The target is a two-component system response regulator from Brevundimonas, possibly a single domain of it.

Target sequence: MAPKDKRPETDADPAFAPNSQGDSRFEIVVIDDDALILEVTLLTFREAGYSAVGFSDPLDALMWASDADPTLIVVDLKLPGIEGLDLVSAFCAFGRHAVILVSAYVDVLTTVDAMRLGVDNVLTKPAPPERLLTAAAHALDALSRAPRQDQMTFTRRERQVAEFIVAGRTTKQIAQALALSPRTVEFFRASLLRKTQSPNSAALASALTRLGFVATDA

Starting binder sequence: DKLIKYLYFGATKILNPYANEEYLEQYKFKVTDEDGTVYDVTLTKESEYEENNIITYKMTVKQGDEEEEYDLVAQLNPNTKKVKRLRIFPV

The predicted pose of the binder on its target:
């Protein structure tokens, strides 16, 4: 398989131009303060053909991930100086990364809390290489599809906007009715287009009707 | 800079519009570094660039009599309104 060519420089978003230390794309980021575990884990991924980078400091990883393209983050729950679920919450907050938690101390309550934060998998240390690679492959496959948070769940505001769209109201009319700015209404319209996989406004209105939204008189 | 990574952690936690679906004009929070030093952080909204789904904040970081300024740029996911990308620039 031929190596992938370098991507051309993008100028679409200058405030987010890659910095020189974190502009390489990596499929997997491994976070563990134990240097031996970190190196063994990186070797496991790299020998399986993944591009992987390691961080011993979870905040260095978070800073890198704040601007990075979507990646799989493999992180140890017990890291010094940070409450583990607060760290997991921060990685999940970006909404575009996949997160696998690897921990020696996994109980039912911790697993439930992690899943509520949106992690993709929880593995118990020591994780056999086969199990780690299988979980990573599944998480990376899910990343290459639609982002998980974008599927089929409508917020309260999205549902309110959807009802007006089915009623044929303009962005300005919806903004007035809901006491929102037109920009905010367009934000919700964009979310609805994406979640319904609609290419245009006519398709959106049709899709929302099929999903059971009914016109509002407001 | 050793401080900036703690600023990323704090800002990532505070910039979450889950309750009101809006980004506030101002946020205040504290950041504690590895030595236990506590910094008072204020984010003050500067601009919104609707076409790019970008909000900018001025970040003021105070410790005792010392004060530093940073620019914070948040790129939003247009569908969820959550911060998609975050970058903090020293001034």
């Amino acid at each position: 398989m031929a190596p992938k060519d370098k991507r051309p420089e993008t100028d679409a978003d200058p405030a987010f131009a890659p910095n020189s230390q974190g502009d390489s794309r990596f499929e997997i980021v491994v976070i563990d303060d134990d240097a031996l575990i970190l190196e063994v884990t990186l070797l496991t991924f790299r020998e399986a053909g993944y591009s992987a980078v390691g961080f011993s400091d979870p905040l260095d990883a978070l800073m890198w991930a704040s601007d990075a393209d979507p990646t799989l983050i493999v992180v140890d729950l017990k890291l010094p100086g940070i409450e583990g679920l607060d760290l997991v919450s921060a990685f999940c907050a970006f909404g575009r990364h996949a997160v696998i938690l690897v921990s020696a101390y996994v109980d039912v309550l911790t697993t439930v809390d992690a899943m509520r934060l949106g992690v993709d998998n929880v593995l118990t240390k020591p994780a056999p290489p086969e199990r780690l690679l299988t979980a990573a492959a599944h998480a990376l496959d899910a990343l290459s599809r639609a982002p998980r948070q974008d599927q089929m769940t409508f917020t309260r505001r999205e549902r309110q906007v959807a009802e007006f769209i089915v009623a044929g109201r303009t962005t300005k009319q919806i903004a007035q009715a809901l006491a929102l700015s037109p920009r905010t209404v367009e934000f919700f319209r964009a979310s609805l287009l994406r979640k319904t996989q609609s290419p245009n406004s006519a398709a959106l209105a049709s899709a929302l009707t099929r999903l059971g939204f009914v016109a509002t008189d407001a | 800079d050793k401080l900036i990574k703690y600023l990323y952690f704090g800002a990532t936690k505070i910039l979450n519009p889950y309750a009101n679906e809006e980004y506030l004009e101002q946020y205040k929070f504290k950041v504690t570094d590895e030595d236990g030093t506590v910094y008072d952080v204020t984010l003050t909204k500067e601009s919104e660039y609707e076409e790019n789904n970008i909000i900018t904040y001025k970040m003021t970081v105070k410790q005792g009599d010392e004060e530093e300024e940073y620019d914070l740029v948040a790129q939003l996911n247009p569908n969820t309104k959550k911060v998609k990308r975050l970058r903090i620039f020293p001034v």

None of these binders has been made or tested, so every structure and binding effect is a computed prediction.

The first step changes the binder from Y to D at position 8 and from F to L at position 89, and as a result much of the predicted affinity is lost. In the parent sequence, meaning the best design so far, Y8 on helix 1 lies against target M63 and S66, while F89 on strand 5 has no stable partner. The variant cannot be placed reliably on the target. A likely cause is the short, charged aspartate replacing a ring beside a methionine, although the two changes are not separated here.

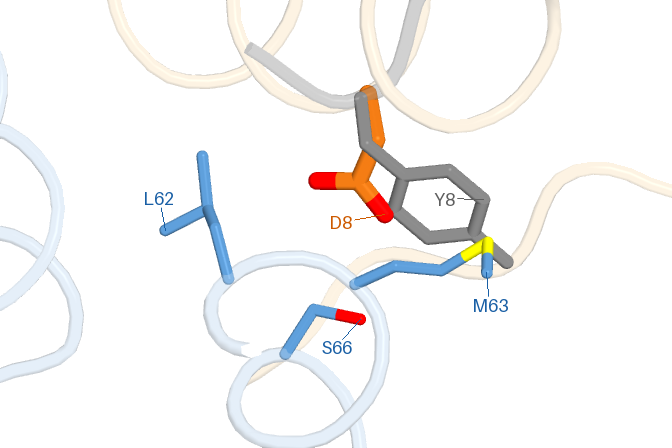
Y to D at position 8, laid onto the parent's pose near target L62, M63 and S66, with the old side chain gray, the new one orange and target residues blue. Here and below, any dashes link polar atoms that lie close in one sampled model; a bond that most other predictions lack is treated as absent in the text.

The variant with Y to H at position 8 and R to M at position 87 is predicted to bind far less tightly than the parent sequence. Binder R87, on strand 5, rests against target F16 and forms a salt bridge with D67. Methionine cannot supply that charge, and histidine offers target M63 a smaller, more polar ring than tyrosine does. Either loss could explain why no dependable binding arrangement emerges.

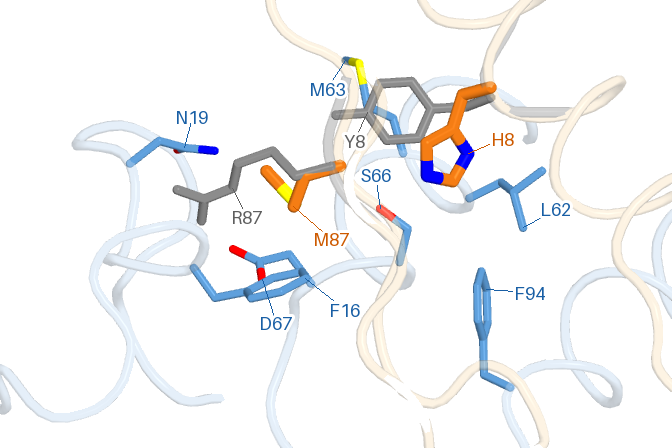
Y to H at position 8 and R to M at position 87, overlaid on the parent's pose near target F16, M63, S66 and D67.

For I to N at position 54 with R to F at position 85, the direction of predicted binding is downward. Position 54, on strand 3, makes no lasting contact in either form. Binder R85 hydrogen bonds to the backbone of target D67 and A68 and pairs with D69, despite lying against the positively charged R96. Phenylalanine touches D67 and R96 in a shifted pose but makes none of the polar links, which probably matter more than relief from the like charge.

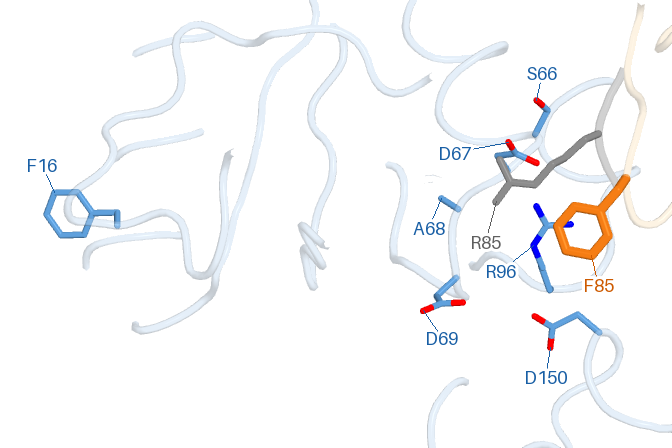
R to F at position 85, with target D67, A68, D69 and R96.

What is modeled next is V to L at position 73 with V to A at position 83, and it appears to impair binding. On strand 4, V73 has no consistent partner, and leucine only grazes target A15 and F16. Loop position 83 brushes target A93 and F94 both before and after. The pose moves, and binder R85 loses its hydrogen bond to the D67 backbone, so the harm may be indirect: modest changes in size can alter how a binder sits.

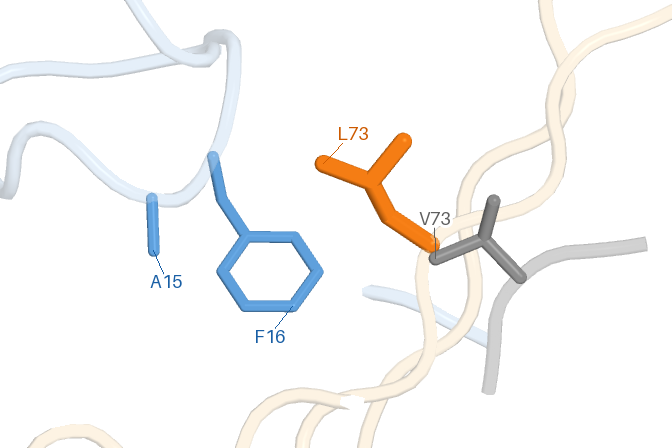
V to L at position 73, with target A15 and F16.

With K to F at position 81 and F to Y at position 89, the variant behaves in the prediction about like the parent sequence. Neither position holds a contact with the target, before or after. The pose adjusts and binder R85 comes to lie against target D67, without evident benefit. The starting design remains the parent sequence.

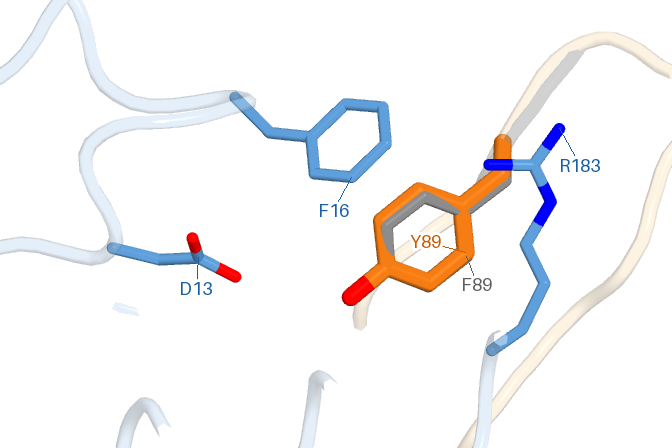
F to Y at position 89, with the old binder overlaid on the new pose near target D13, F16 and R183.

As a result of P to Q at position 78 and K to G at position 81, predicted affinity is neither noticeably gained nor lost. Both sit in a binder loop, and neither the old nor the new residues engage the target consistently. Removing proline and adding glycine generally loosens a backbone, and the pose does move, but this loop seems to tolerate it. Neither change is carried forward.

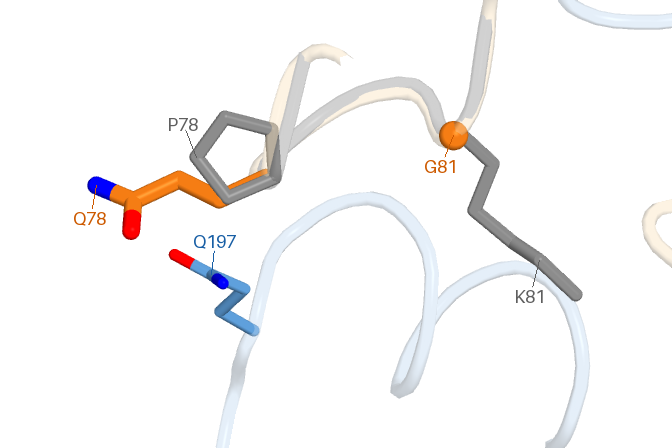
P to Q at position 78 and K to G at position 81, with the old binder overlaid on the new pose and target Q197 drawn.

The variant with F to Y at position 9 and K to L at position 84 is predicted to bind more tightly than the parent sequence. On helix 1, F9 touches target L59, L62, I82, D86 and A90, and tyrosine retains L59 and L62 in a shifted pose. On strand 5, L84 keeps the backbone hydrogen bond to target R96 and adds contact with Q149 and D150. Binder N79 and T80 also reach target F154 and G212, respectively. The wider contact around this loop and strand may explain the gain, though neither change can be credited alone. Both enter the parent sequence.

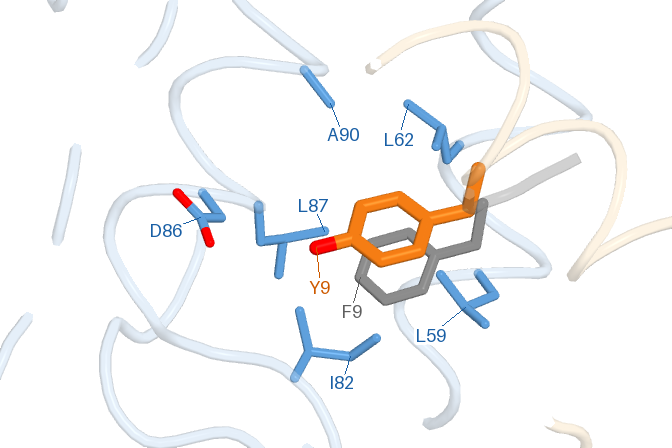
F to Y at position 9, with target L59, L62, I82, D86, L87 and A90.

For T to W at position 80 with R to D at position 87, predicted binding points steeply downward. In the current parent sequence, T80 sits against target G212 and F213, while R87 hydrogen bonds to the backbone of target A15 and A17, leans on F16 and pairs with D67. The variant finds no convincing placement. Aspartate would face D67 with a like charge, and tryptophan may be too bulky for the loop's niche.

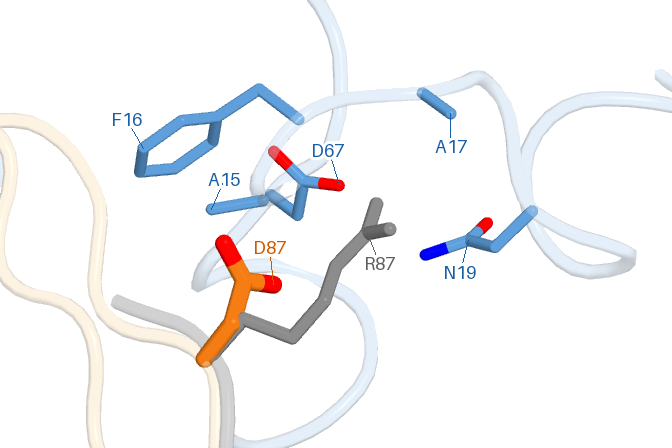
R to D at position 87, overlaid on the parent's pose near target A15, F16, A17 and D67.

Modeled together, R to L at position 85 and R to K at position 87 appear to impair binding severely. Binder R85 now forms salt bridges with target D67 and D69, bonds to the D67 backbone and touches F16 and R96. Leucine can offer only the nonpolar part of this. Lysine at 87 preserves the charge but lacks arginine's flat guanidinium group, which can donate hydrogen bonds toward target A15, A17 and D67 at once. With no trustworthy pose for the variant, the share of each change is uncertain.

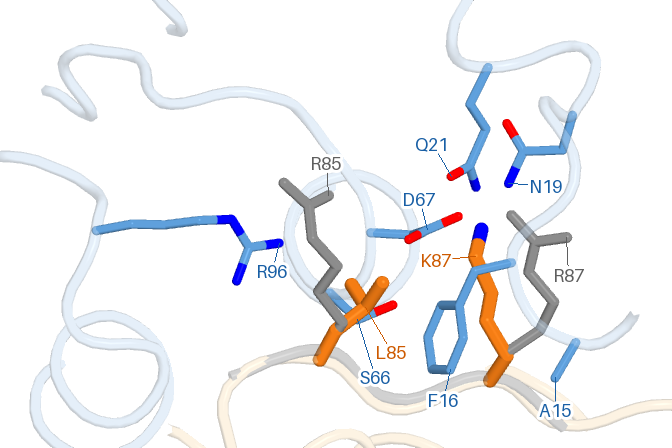
R to L at position 85 and R to K at position 87, overlaid on the parent's pose near target A15, F16, D67 and R96.

The variant with L to Y at position 84 behaves as an improved binder in the prediction. Tyrosine keeps the backbone hydrogen bond to target R96 and the contacts with Q149 and D150, and now also lies against R96. An aromatic ring is a good partner for arginine's flat, charged end, which plausibly explains the gain from this single change. It comes even though the pose shifts, drawing binder V73 and Q75 off target F16 and binder T80 off G212. Y84 joins the parent sequence.

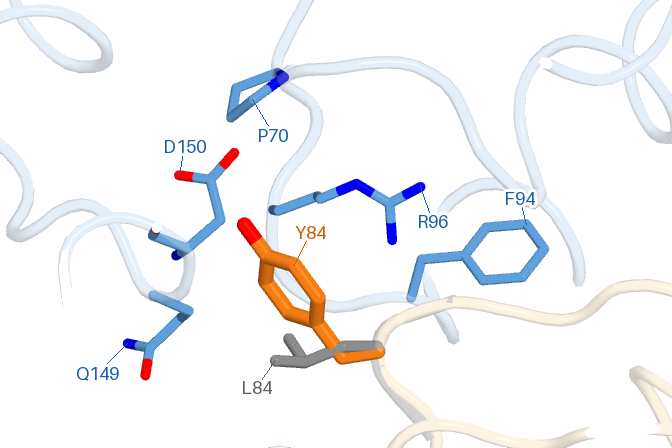
L to Y at position 84, with the old binder overlaid on the new pose near target R96, Q149 and D150.

As a result of T to V at position 12 and P to A at position 17, predicted affinity is gained. Binder T12 touches target A90 and F94, whereas valine keeps only F94, and a seemingly marginal contact between binder Y9 and A90 also goes. Position 17 has no regular partner either way, so new contacts do not explain the result. Valine replaces a hydroxyl with a methyl group, which may suit the F94 ring, and alanine may steady helix 1 better than proline. Both changes are carried forward, their separate effects unknown.

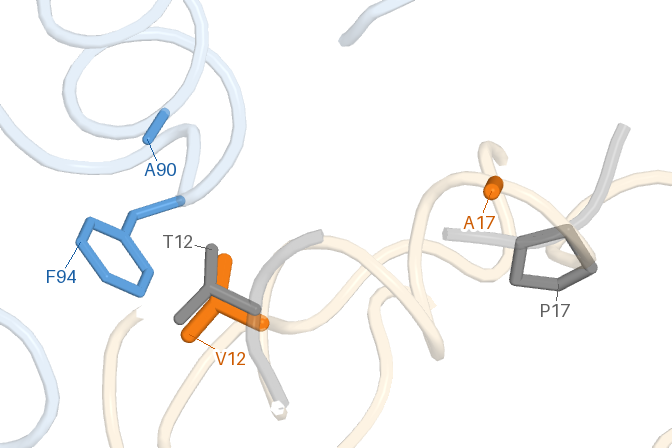
T to V at position 12 and P to A at position 17, with the old binder overlaid on the new pose near target A90 and F94.

The variant with L to R at position 86 and R to W at position 87 is expected to bind much less tightly than the parent sequence. Binder L86 holds target S66 through backbone hydrogen bonds, which arginine could in principle keep. Tryptophan, however, cannot reproduce R87's salt bridge to target D67 and is poorly suited to bridging A15 and A17. That loss is a plausible reason why the variant has no well-defined pose, though the new charge at 86 may contribute.

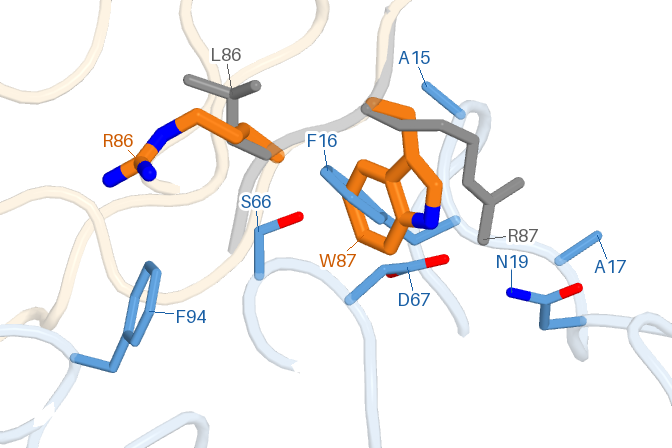
L to R at position 86 and R to W at position 87, overlaid on the parent's pose near target A15, A17, S66, D67 and F94.

For Y to T at position 8 with Y to E at position 9, the direction of computed binding is sharply downward. Binder Y8 covers target M63 and S66, and Y9 covers L59 and L62, together a largely hydrophobic stretch of helix. Threonine has much less reach, and glutamate brings a charge that is costly to bury. The complex cannot be modeled with confidence, consistent with this surface needing large, uncharged partners.

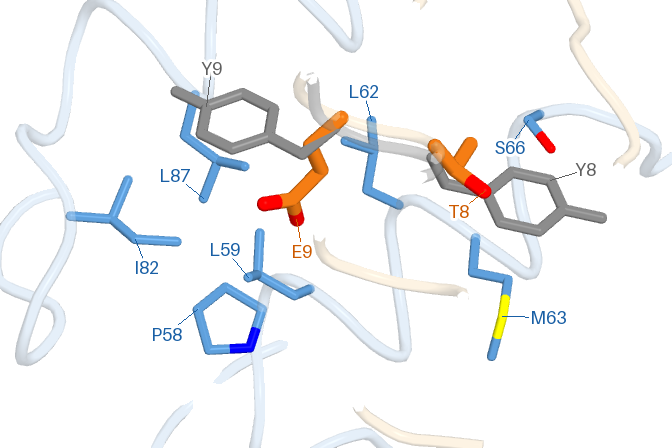
Y to T at position 8 and Y to E at position 9, overlaid on the parent's pose near target L59, L62, M63 and S66.

What is modeled in this step is R to F at position 87 alone, and it appears to impair binding greatly. A phenyl ring might lie against target F16, but it can neither donate hydrogen bonds to the A15 and A17 backbone nor pair with D67. No reliable pose remains. Because nothing else changes, this is the clearest evidence that the modeled interface depends on binder R87, probably through those polar links.

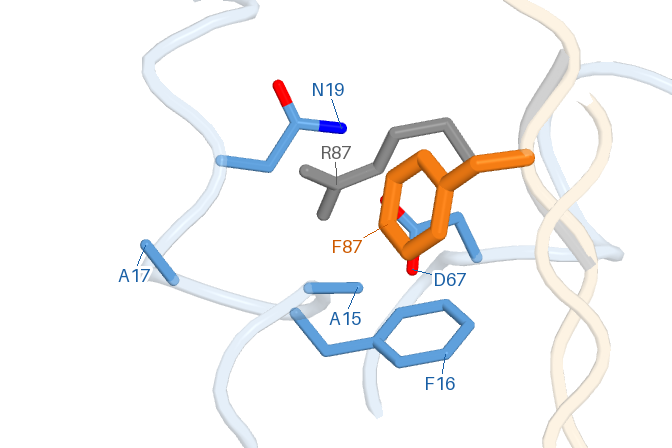
R to F at position 87, overlaid on the parent's pose near target A15, F16, A17 and D67.

With R to S at position 85 and L to Y at position 86, the variant behaves in the prediction as a weaker binder. Serine hydrogen bonds to target D67 and the S66 backbone, but arginine's salt bridges to D67 and D69 are gone. Tyrosine preserves the backbone bonds to target S66 and settles against S66 and F94. In the shifted pose, binder Y9 gains a hydrogen bond to the target L87 backbone, while V12 loses F94. The new contacts apparently fail to repay the lost ones.

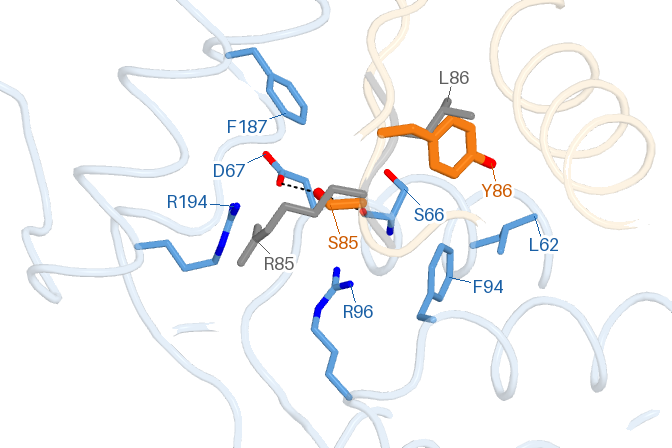
R to S at position 85 and L to Y at position 86, with the old binder overlaid on the new pose near target S66, D67, F94 and R96.

As a result of R to D at position 85, a great deal of predicted affinity is lost. Target D67 and D69, which attract arginine, would be expected to repel aspartate. The pose changes, and binder D85 instead touches target F187 and pairs with R194. Other contacts appear, including a salt bridge from binder E51 to target R156, but binder I4 leaves M63, V12 leaves F94, and Y84 loses its backbone bond to R96. New salt bridges seem to be worth little when they come at the expense of the established interface.

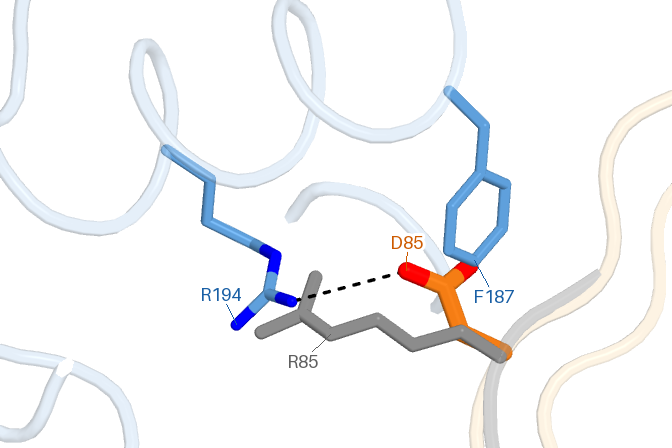
R to D at position 85, with the old binder overlaid on the new pose near target F187 and R194.

The variant with Y to A at position 6 and R to K at position 85 is predicted to bind far less tightly than the parent sequence. Alanine gives up the contact between binder Y6 and target L59. Lysine lies against target D67 and R96 but, despite its charge, makes neither arginine's salt bridges nor its backbone hydrogen bond. As the pose shifts, binder I4 moves from target M63 to F16, and binder E34 approaches the like-charged target D57. Both changes remove contacts, so both may contribute.

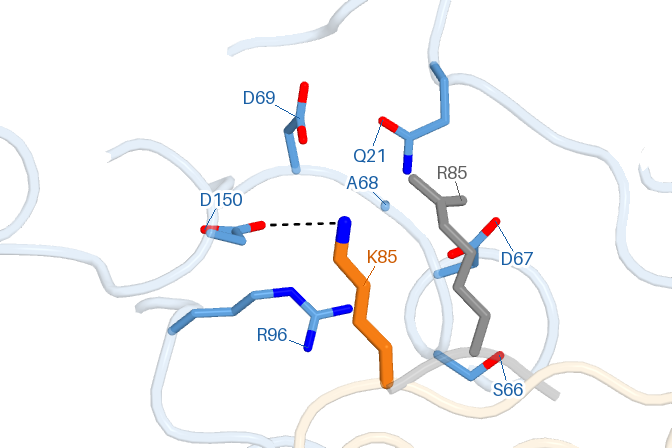
R to K at position 85, with target S66, D67, A68, D69 and R96.

The best design overall is the parent sequence that carries F to Y at position 9, T to V at position 12, P to A at position 17 and K to Y at position 84. It is predicted to bind far better than the starting design, and its interface is modeled with confidence.

Best binder sequence: DKLIKYLYYGAVKILNAYANEEYLEQYKFKVTDEDGTVYDVTLTKESEYEENNIITYKMTVKQGDEEEEYDLVAQLNPNTKKVYRLRIFPV

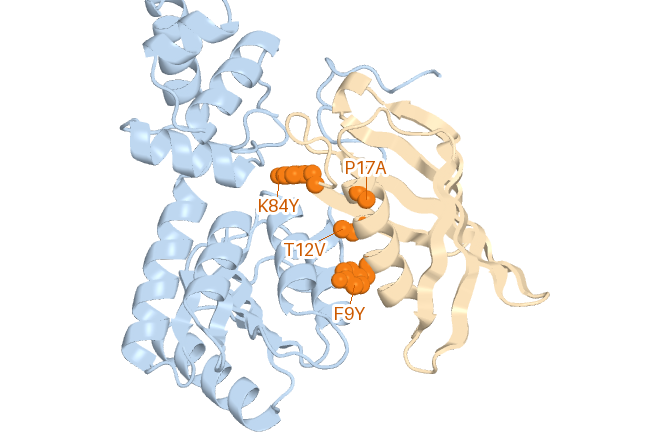
The whole final complex, with the target pale blue, the binder pale orange and the side chains that differ from the start as orange spheres.

Against this target, the predictions favor a binder that combines a polar strand with a largely hydrophobic helix face. On strand 5, they favor arginine at 87, reaching target D67 and the backbone of A15 and A17, and arginine at 85, pairing with D67 and D69. Every variant that replaces either one fares worse, including those with lysine, although most carry a second change. The backbone at 86 bonds to target S66, and at 84 tyrosine is preferred to leucine beside target R96, Q149 and D150.

On helix 1, the predictions favor aromatic side chains at 6, 8 and 9 over target L59, L62 and M63, with binder K5 pairing with target D57 and D60. Valine at 12, against target F94, is favored in combination with alanine at 17. Binder positions 78, 81 and 89 tolerate some variation without predicted gain. The things to avoid are acidic residues facing target D67 and D69, small or charged replacements for the helix aromatics, and changes that win peripheral contacts while pulling the arginines away from their partners.